# Mutating a minibinder against a VapC family toxin

The target is a type II toxin-antitoxin system VapC family toxin from unclassified Rhizobium; the sequence shown may be one domain of it.

Target sequence: MNYLVDTNVLIWMSMQSSRLSEEITGILESPDNTIWFSAISILEVAIKQSLKKADFNVDPSRLRVALIAEGYHELPVTGAHAVRVLDLPLIHRDPFDRLLVAQALCEDLIVMTADHAIADYPVQNLRV

Starting minibinder sequence: DESEALRASLSPDVAAVFQLLLDFVDYVKDLRAEGREGALSRRSAQIKFVVLADLLLEEARRDGVSEEQRRRIREAIRELARELFDQ

Structure prediction before any mutation:
Amino acid sequence: MNYLVDTNVLIWMSMQSSRLSEEITGILESPDNTIWFSAISILEVAIKQSLKKADFNVDPSRLRVALIAEGYHELPVTGAHAVRVLDLPLIHRDPFDRLLVAQALCEDLIVMTADHAIADYPVQNLRV
Amino acid sequence: DESEALRASLSPDVAAVFQLLLDFVDYVKDLRAEGREGALSRRSAQIKFVVLADLLLEEARRDGVSEEQRRRIREAIRELARELFDQ
């Protein structure tokens, strides 16, 4: 199975958060699955760090390197992904949610998310 | 409108990323007009704006847009930033 994690799941993975169940952790660690993270999530982390948000202490450069070293795959954001957003129903207006859904549809990935808004789109998803 | 003329001069891929940024700006403005600023904090709006602007500039770079077009894109980004976050 090919999964695309959203930014929150990615952060929880990096912090080994108890918010991730044993079932989800098993999926993330299984060699039968390919786990993707979007470059936009890394950019979001970098910007959150630069704005010195309270309780946010994640080094995006080290996070990216660690994820790749652990066998996770980085998905770049392309103009083709942006064009695909035009085909999405206007359910929610957050462009990050819409872009993540568009990436998953373009690349045939299952979105792993805790966000109810993403689950409302016509995309395969796994609620965490 | 100069923003519309600029978008018409860009490839479909670059124009689509530009439209994502414009849609986000409209979303933030609508939230403010509706009195719903709590739905998206100023700091979160800044983060998302910068991410979308960086994506636009990167897509323009990959597409090989002219130096003039790149300057106009940066100018448009600055104007949009002033609209959302001006003093």
């Amino acid at each position: 199975m090919n999964y695309l994690v959203d930014t929150n799941v990615l952060i929880w993975m990096s912090m080994q958060s108890s918010r991730l169940s044993e079932e989800i952790t098993g999926i993330l660690e299984s060699p039968d699955n390919t786990i993707w993270f979007s470059a936009i999530s890394i950019l979001e982390v970098a910007i959150k760090q630069s704005l010195k948000k309270a309780d946010f202490n994640v080094d995006p450069s080290r996070l990216r390197v660690a994820l790749i070293a652990e066998g996770y795959h980085e998905l770049p954001v392309t103009g083709a992904h942006a064009v695909r957003v035009l085909d999405l129903p206007l359910i929610h207006r957050d462009p990050f949610d819409r872009l993540l859904v568009a990436q998953a549809l373009c690349e045939d990935l299952i979105v792993m998310t805790a966000d109810h808004a993403i689950a409302d789109y016509p995309v395969q998803n796994l609620r965490v | 409108d100069e923003s519309e003329a600029l978008r018409a001069s860009l490839s479909p891929d670059v124009a689509a990323v530009f439209q994502l940024l414009l849609d986000f700006v409209d979303y933030v403005k609508d939230l403010r007009a509706e009195g719903r600023e709590g739905a998206l904090s100023r700091r979160s709006a800044q983060i998302k704006f910068v991410v979308l602007a960086d994506l636009l500039l990167e897509e323009a770079r990959r597409d090989g847009v002219s130096e003039e077009q790149r300057r106009r894109i940066r100018e448009a980004i600055r104007e949009l930033a002033r609209e959302l976050f001006d003093q």

In what follows, structures and effects on binding alike are computed inferences, not laboratory observations.

1. The first mutant changed phenylalanine 24 to glycine in helix 2 of the binder, and its predicted binding was reduced. In the starting design, the aromatic ring of Phe24 packed against Pro95 of the target. Glycine has no side chain to put in its place, and the model showed no reliable contact from this position. The likely reason is the loss of nonpolar contact with the proline. The starting design therefore remained the best design so far.

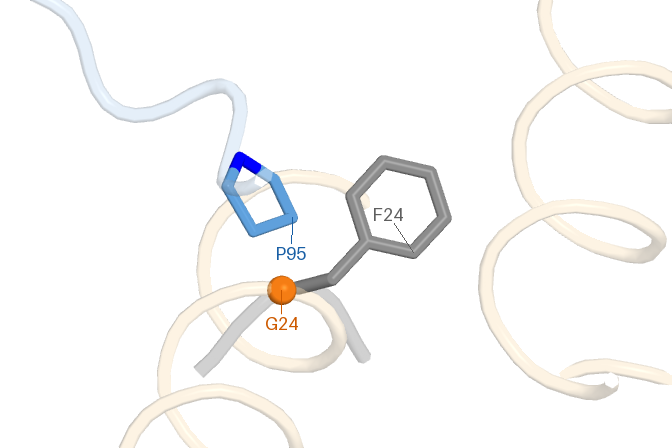
Close-up of phenylalanine 24 to glycine beside target Pro95, with the old side chain in gray, the new residue in orange and the target in blue. Here and below, any dashes link polar atoms that lie close in one sampled model; the discussion ignores those that don't recur across predictions.

2. Next, leucine 20 to glutamine, also in helix 2, was tried on the starting design. This mutation was expected to reduce affinity greatly. Leu20 had rested on two nonpolar target residues, Ala82 and Val85, and the glutamine could not be placed reliably against either. Glutamine is similar in length to leucine but ends in a polar amide, which probably suits this greasy patch poorly. The mutation was not kept.

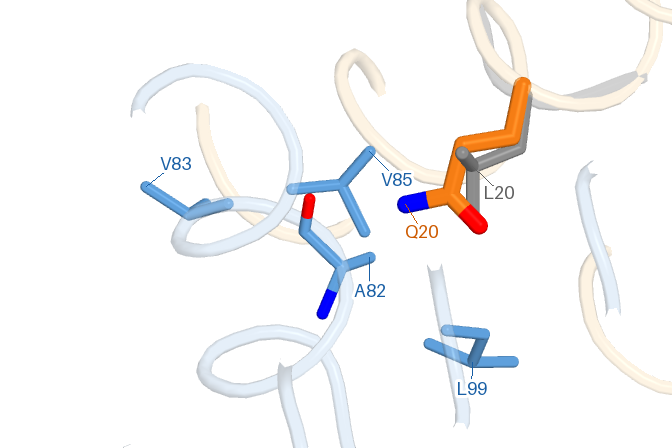
Close-up of leucine 20 to glutamine, laid onto the earlier design's pose, with target Ala82, Val83, Val85 and Leu99.

3. The third mutant carried valine 17 to phenylalanine, again in helix 2, and its predicted binding was greatly improved over the starting design. Val17 had only grazed the target's Ala82. Phe17 packed against Val77, Thr78, Gly79 and Ala82, while its neighbors Gln19 and Leu20 gained contacts with target Leu86 and Leu99. A larger nonpolar side chain plausibly covered more of this surface. With Phe17 carried forward, this mutant became the best design so far.

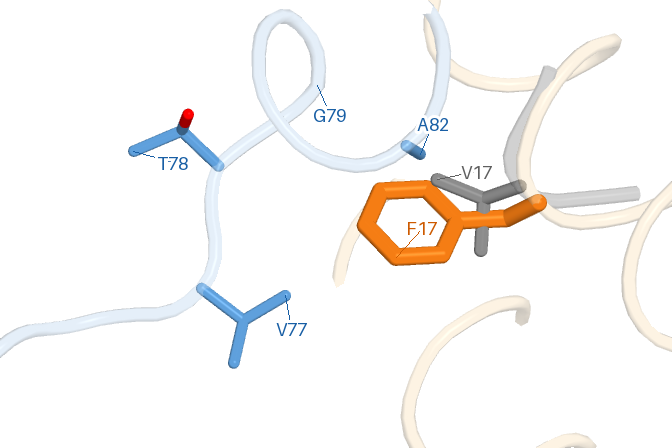
Close-up of valine 17 to phenylalanine with target Val77, Thr78, Gly79 and Ala82.

4. Leucine 52 to alanine moved the testing to helix 3, and predicted binding was greatly reduced. In the best design so far, Leu52 packed on target Pro95; the much shorter Ala52 made only slight contact with Phe96. Nearby binder residues shifted: Leu20 reached Pro95, Phe24 reached Phe96 and Tyr27 reached Asp94, but Leu20 lost Val85 and Leu99, and Gln19 lost Leu86. The new contacts apparently did not make up for the missing leucine bulk. Leu52 was retained.

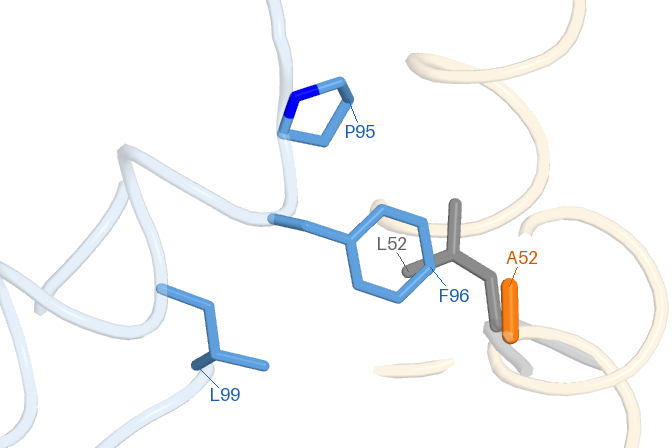
Close-up of leucine 52 to alanine with target Pro95, Phe96 and Leu99.

5. Position 24 was then tested again, with phenylalanine 24 to valine, and the mutation was expected to reduce affinity greatly. Phe24 still packed on the target's Pro95 in the best design so far, whereas Val24 had no dependable contact there. Valine is nonpolar, like phenylalanine, but smaller and without a ring. Together with the glycine mutant, this suggests that being nonpolar is not enough here, and that the side chain must also reach the proline. Phe24 stayed.

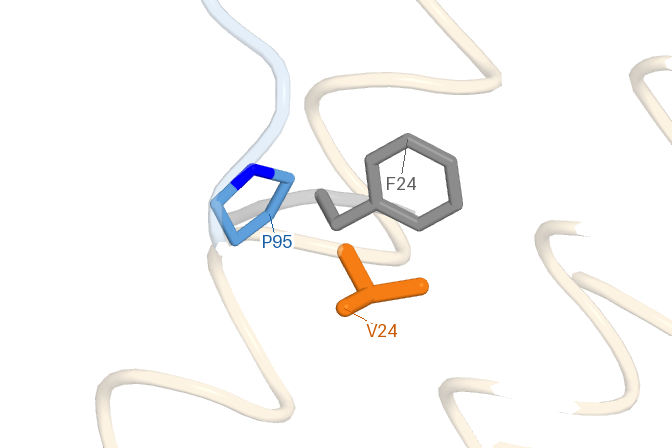
Close-up of phenylalanine 24 to valine with target Pro95.

6. Tyrosine 27 to tryptophan, one helical turn or so further along helix 2, gave improved predicted binding. Tyr27 had packed on the target's Arg93 alone. Trp27 kept that contact and added Asp94 and Pro95, so it covered a longer stretch of the same loop. The larger aromatic surface of tryptophan is a reasonable explanation. Trp27 joined Phe17 in the best design so far.

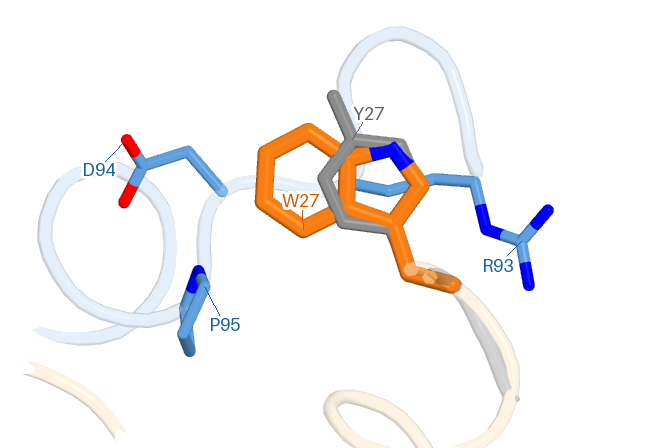
Close-up of tyrosine 27 to tryptophan with target Arg93, Asp94 and Pro95.

7. The same position was next changed from tryptophan 27 to glutamine, and predicted binding was greatly reduced. Trp27 had been packing on Arg93, Asp94 and Pro95 of the target; Gln27 had no reliable contact with any of them. Glutamine can form hydrogen bonds, but it lacks the broad aromatic surface that both tyrosine and tryptophan offer, and that is probably what was missed. The best design so far kept Trp27.

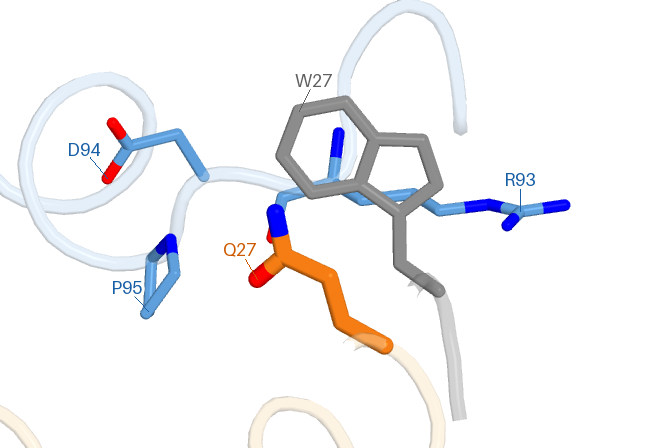
Close-up of tryptophan 27 to glutamine with target Arg93, Asp94 and Pro95.

8. Arginine 43 to glutamate, near the start of helix 3, reversed a charge, and the mutation was expected to enhance affinity. Arg43 had packed on the target's Leu51. Glu43 made no lasting contact in the model, so the contacts alone do not explain the gain. One possible reason is electrostatic: the target has two lysines, Lys52 and Lys53, nearby, and these should favor a negative charge over a positive one. Glu43 was carried forward alongside Phe17 and Trp27.

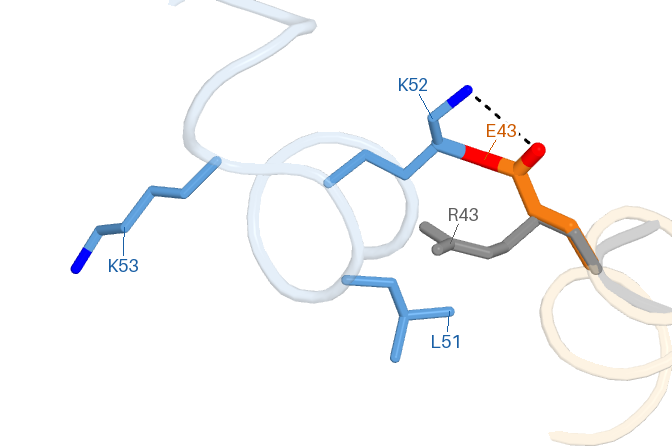
Close-up of arginine 43 to glutamate with target Leu51, Lys52 and Lys53.

9. This mutant combined two mutations, aspartate 30 to phenylalanine in helix 2 and arginine 62 to lysine in helix 3. Its predicted binding was greatly reduced. Asp30 had formed a salt bridge with the target's Arg93, while Phe30 merely brushed that residue. Arg62 had used its side chain to hydrogen-bond to the backbone of target Val77, and Lys62 held no steady contact. Losing a charge pair and a hydrogen bond would fit the result, but the two mutations were not tested separately, so neither can be blamed alone. Both were dropped.

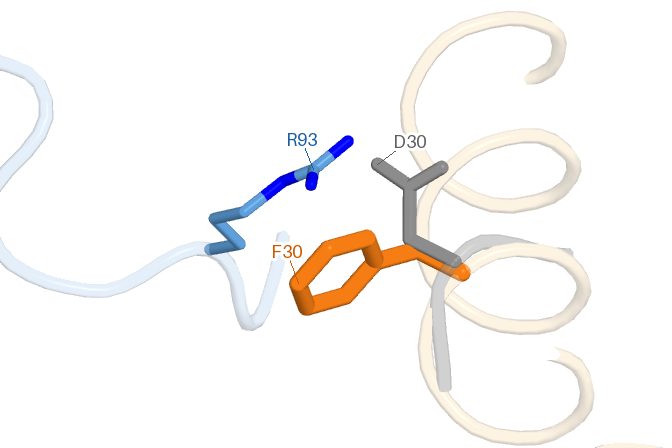
Close-up of aspartate 30 to phenylalanine, from the mutant that also carried arginine 62 to lysine, with target Arg93.

10. Another pair followed: phenylalanine 17 to histidine in helix 2 with lysine 48 to alanine in helix 3. Together they were expected to reduce affinity greatly. Phe17 had packed on Val77, Thr78, Gly79 and Ala82 of the target, and Lys48 had paired with Asp94 while lying against Phe96. Neither replacement was placed reliably. Histidine is smaller and more polar than phenylalanine, and alanine carries no charge, so both changes could have contributed; their shares cannot be separated. Phe17 and Lys48 were restored.

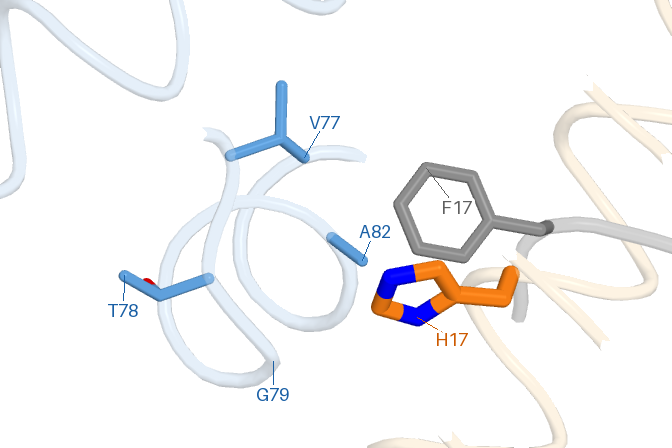
Close-up of phenylalanine 17 to histidine, from the mutant that also carried lysine 48 to alanine, with target Val77, Thr78, Gly79 and Ala82.

11. Leucine 20 to isoleucine in helix 2 and glutamate 59 to glutamine in helix 3 were introduced together, and predicted binding was improved. Leu20 had packed on the target's Val85 and Leu99; Ile20 packed on Val85 and Ala82 instead. Residue 59 touched the target only lightly, as glutamate at Gly79 and as glutamine at Thr78 and Gly79. Elsewhere, Ala16 gained Leu86 while Phe17 lost Gly79. These modest exchanges do not show which mutation helped. Both were carried forward, joining Phe17, Trp27 and Glu43 in the best design so far.

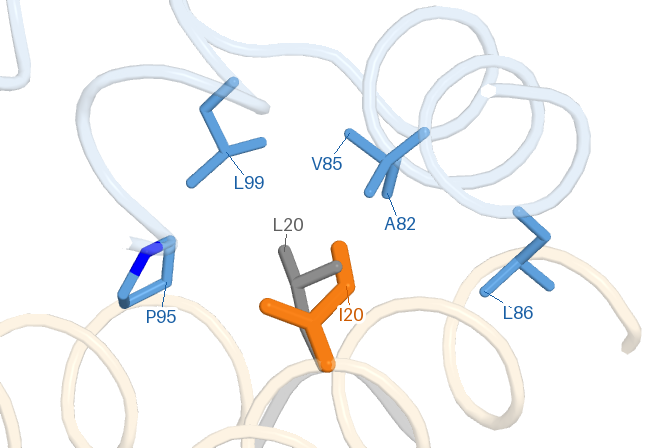
Close-up of leucine 20 to isoleucine, from the mutant that also carried glutamate 59 to glutamine, with target Ala82, Val85, Leu86, Pro95 and Leu99.

12. Aspartate 54 to asparagine, in helix 3, left predicted binding essentially unchanged. Both side chains made only slight contact with the target's Leu43 and Ile47. Losing the negative charge therefore seemed to matter little at this spot. Some contacts shifted elsewhere: Glu43 turned from target Lys53 to Lys52, forming a salt bridge there, and the binder's Ile47 lost its contact with target Leu51. Asp54 was kept.

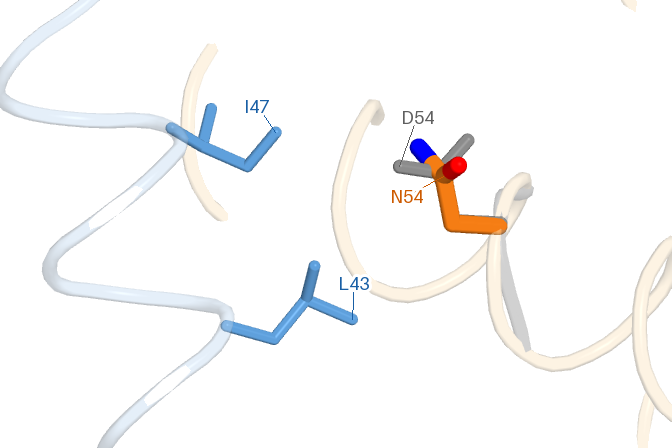
Close-up of aspartate 54 to asparagine with target Leu43 and Ile47.

13. In the next mutant, aspartate 13 to glutamate lengthened an acidic side chain near the start of helix 2, with no real change in predicted binding. Asp13 had packed on the target's Gly79, and Glu13 did the same. The two residues carry the same charge and differ by one carbon in length, so a similar result is unsurprising. The best design so far stayed with Asp13.

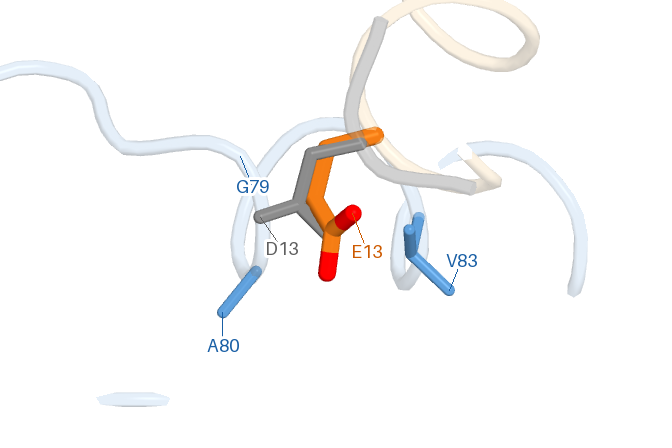
Close-up of aspartate 13 to glutamate with target Gly79, Ala80 and Val83.

14. Phenylalanine 24 to histidine brought a third replacement to this position in helix 2, and predicted binding was about the same. His24 packed on target Pro95 just as Phe24 had, and the binder's Lys48 gained a contact with that proline too. Glycine and valine had both lost Pro95; histidine, which also has an aromatic ring, held it. Keeping this contact may be what matters most here. As there was no gain, Phe24 was retained.

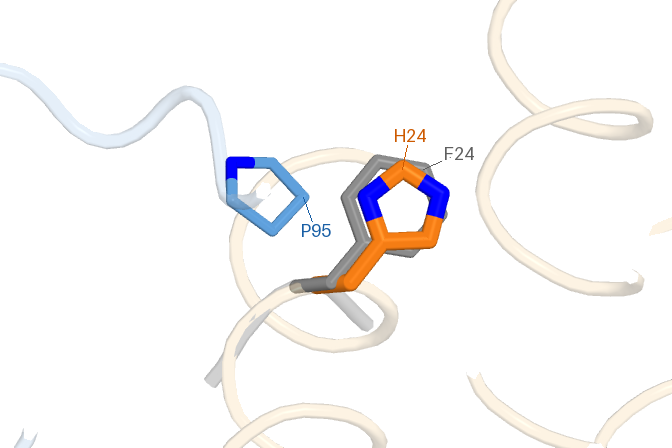
Close-up of phenylalanine 24 to histidine with target Pro95.

15. Alanine 16 to isoleucine enlarged a small side chain in the middle of the helix 2 surface, and predicted binding was reduced. Ala16 had packed on the target's Ala82, Val83 and Leu86, and Ile16 touched the same three residues. The one recorded loss was nearby, where Gln19 gave up Leu86. The contacts explain little of the drop, though the extra bulk may have fitted less comfortably in a place that alanine already filled. Ala16 was kept.

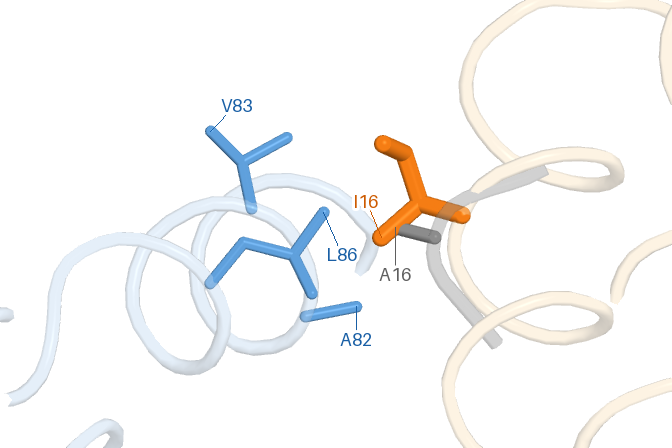
Close-up of alanine 16 to isoleucine with target Ala82, Val83 and Leu86.

16. Glutamine 69 to methionine lay in helix 4, and predicted binding was unchanged. Neither side chain had a steady contact with the target, which fits the lack of effect. The binder's Ile47 did lose its contact with target Leu51, but without any clear consequence for the prediction. Gln69 was kept.

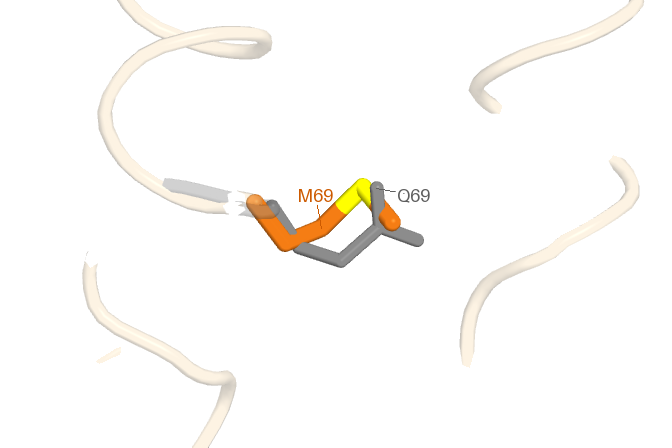
Close-up of glutamine 69 to methionine, with no target residue close enough to be drawn.

The overall best was thus the mutant from paragraph 11, which differs from the starting design by Phe17, Ile20, Trp27, Glu43 and Gln59. Its predicted binding is far better than that of the start. In its model, Glu43 forms a salt bridge with target Lys53.

Final binder sequence: DESEALRASLSPDVAAFFQILLDFVDWVKDLRAEGREGALSRESAQIKFVVLADLLLEQARRDGVSEEQRRRIREAIRELARELFDQ

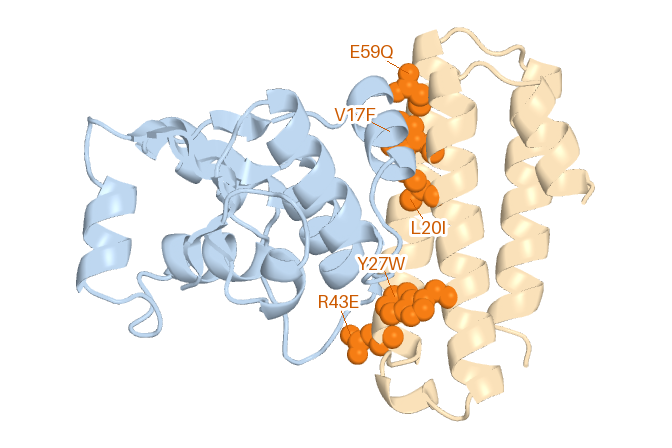
The whole final complex, with the target in pale blue, the binder in pale orange, and the side chains that differ from the start as orange spheres.

What this target seems to want is a two-helix surface that is nonpolar in the middle and charged at chosen points. On helix 2, the predictions favor a large aromatic residue at position 17, over Val77, Thr78 and Ala82, and a broad one at position 27, along Arg93 to Pro95. Position 24 needs a side chain that holds Pro95; phenylalanine and histidine did, glycine and valine did not. Position 20 favors a branched nonpolar residue and not glutamine, while position 16 is better small.

On helix 3, leucine 52 should keep its bulk against Pro95. Ile47, Val50, Val51 and Leu55 also supply nonpolar contacts around target Leu43 and Ile47, though they were never mutated, so their importance is inferred from the model alone.

For charge, the predictions favor glutamate over arginine at position 43, near the target's lysines. Asp30 facing Arg93 and Lys48 facing Asp94 look worth keeping, but each was lost only alongside a second mutation, so the evidence is less direct. The same doubt covers Arg62, histidine at position 17, and the separate merits of Ile20 and Gln59. Positions 13, 54 and 69 tolerated the single changes tried.

The main things to avoid are polar or shortened side chains where the binder meets the nonpolar patch, and added bulk where a small residue already fits.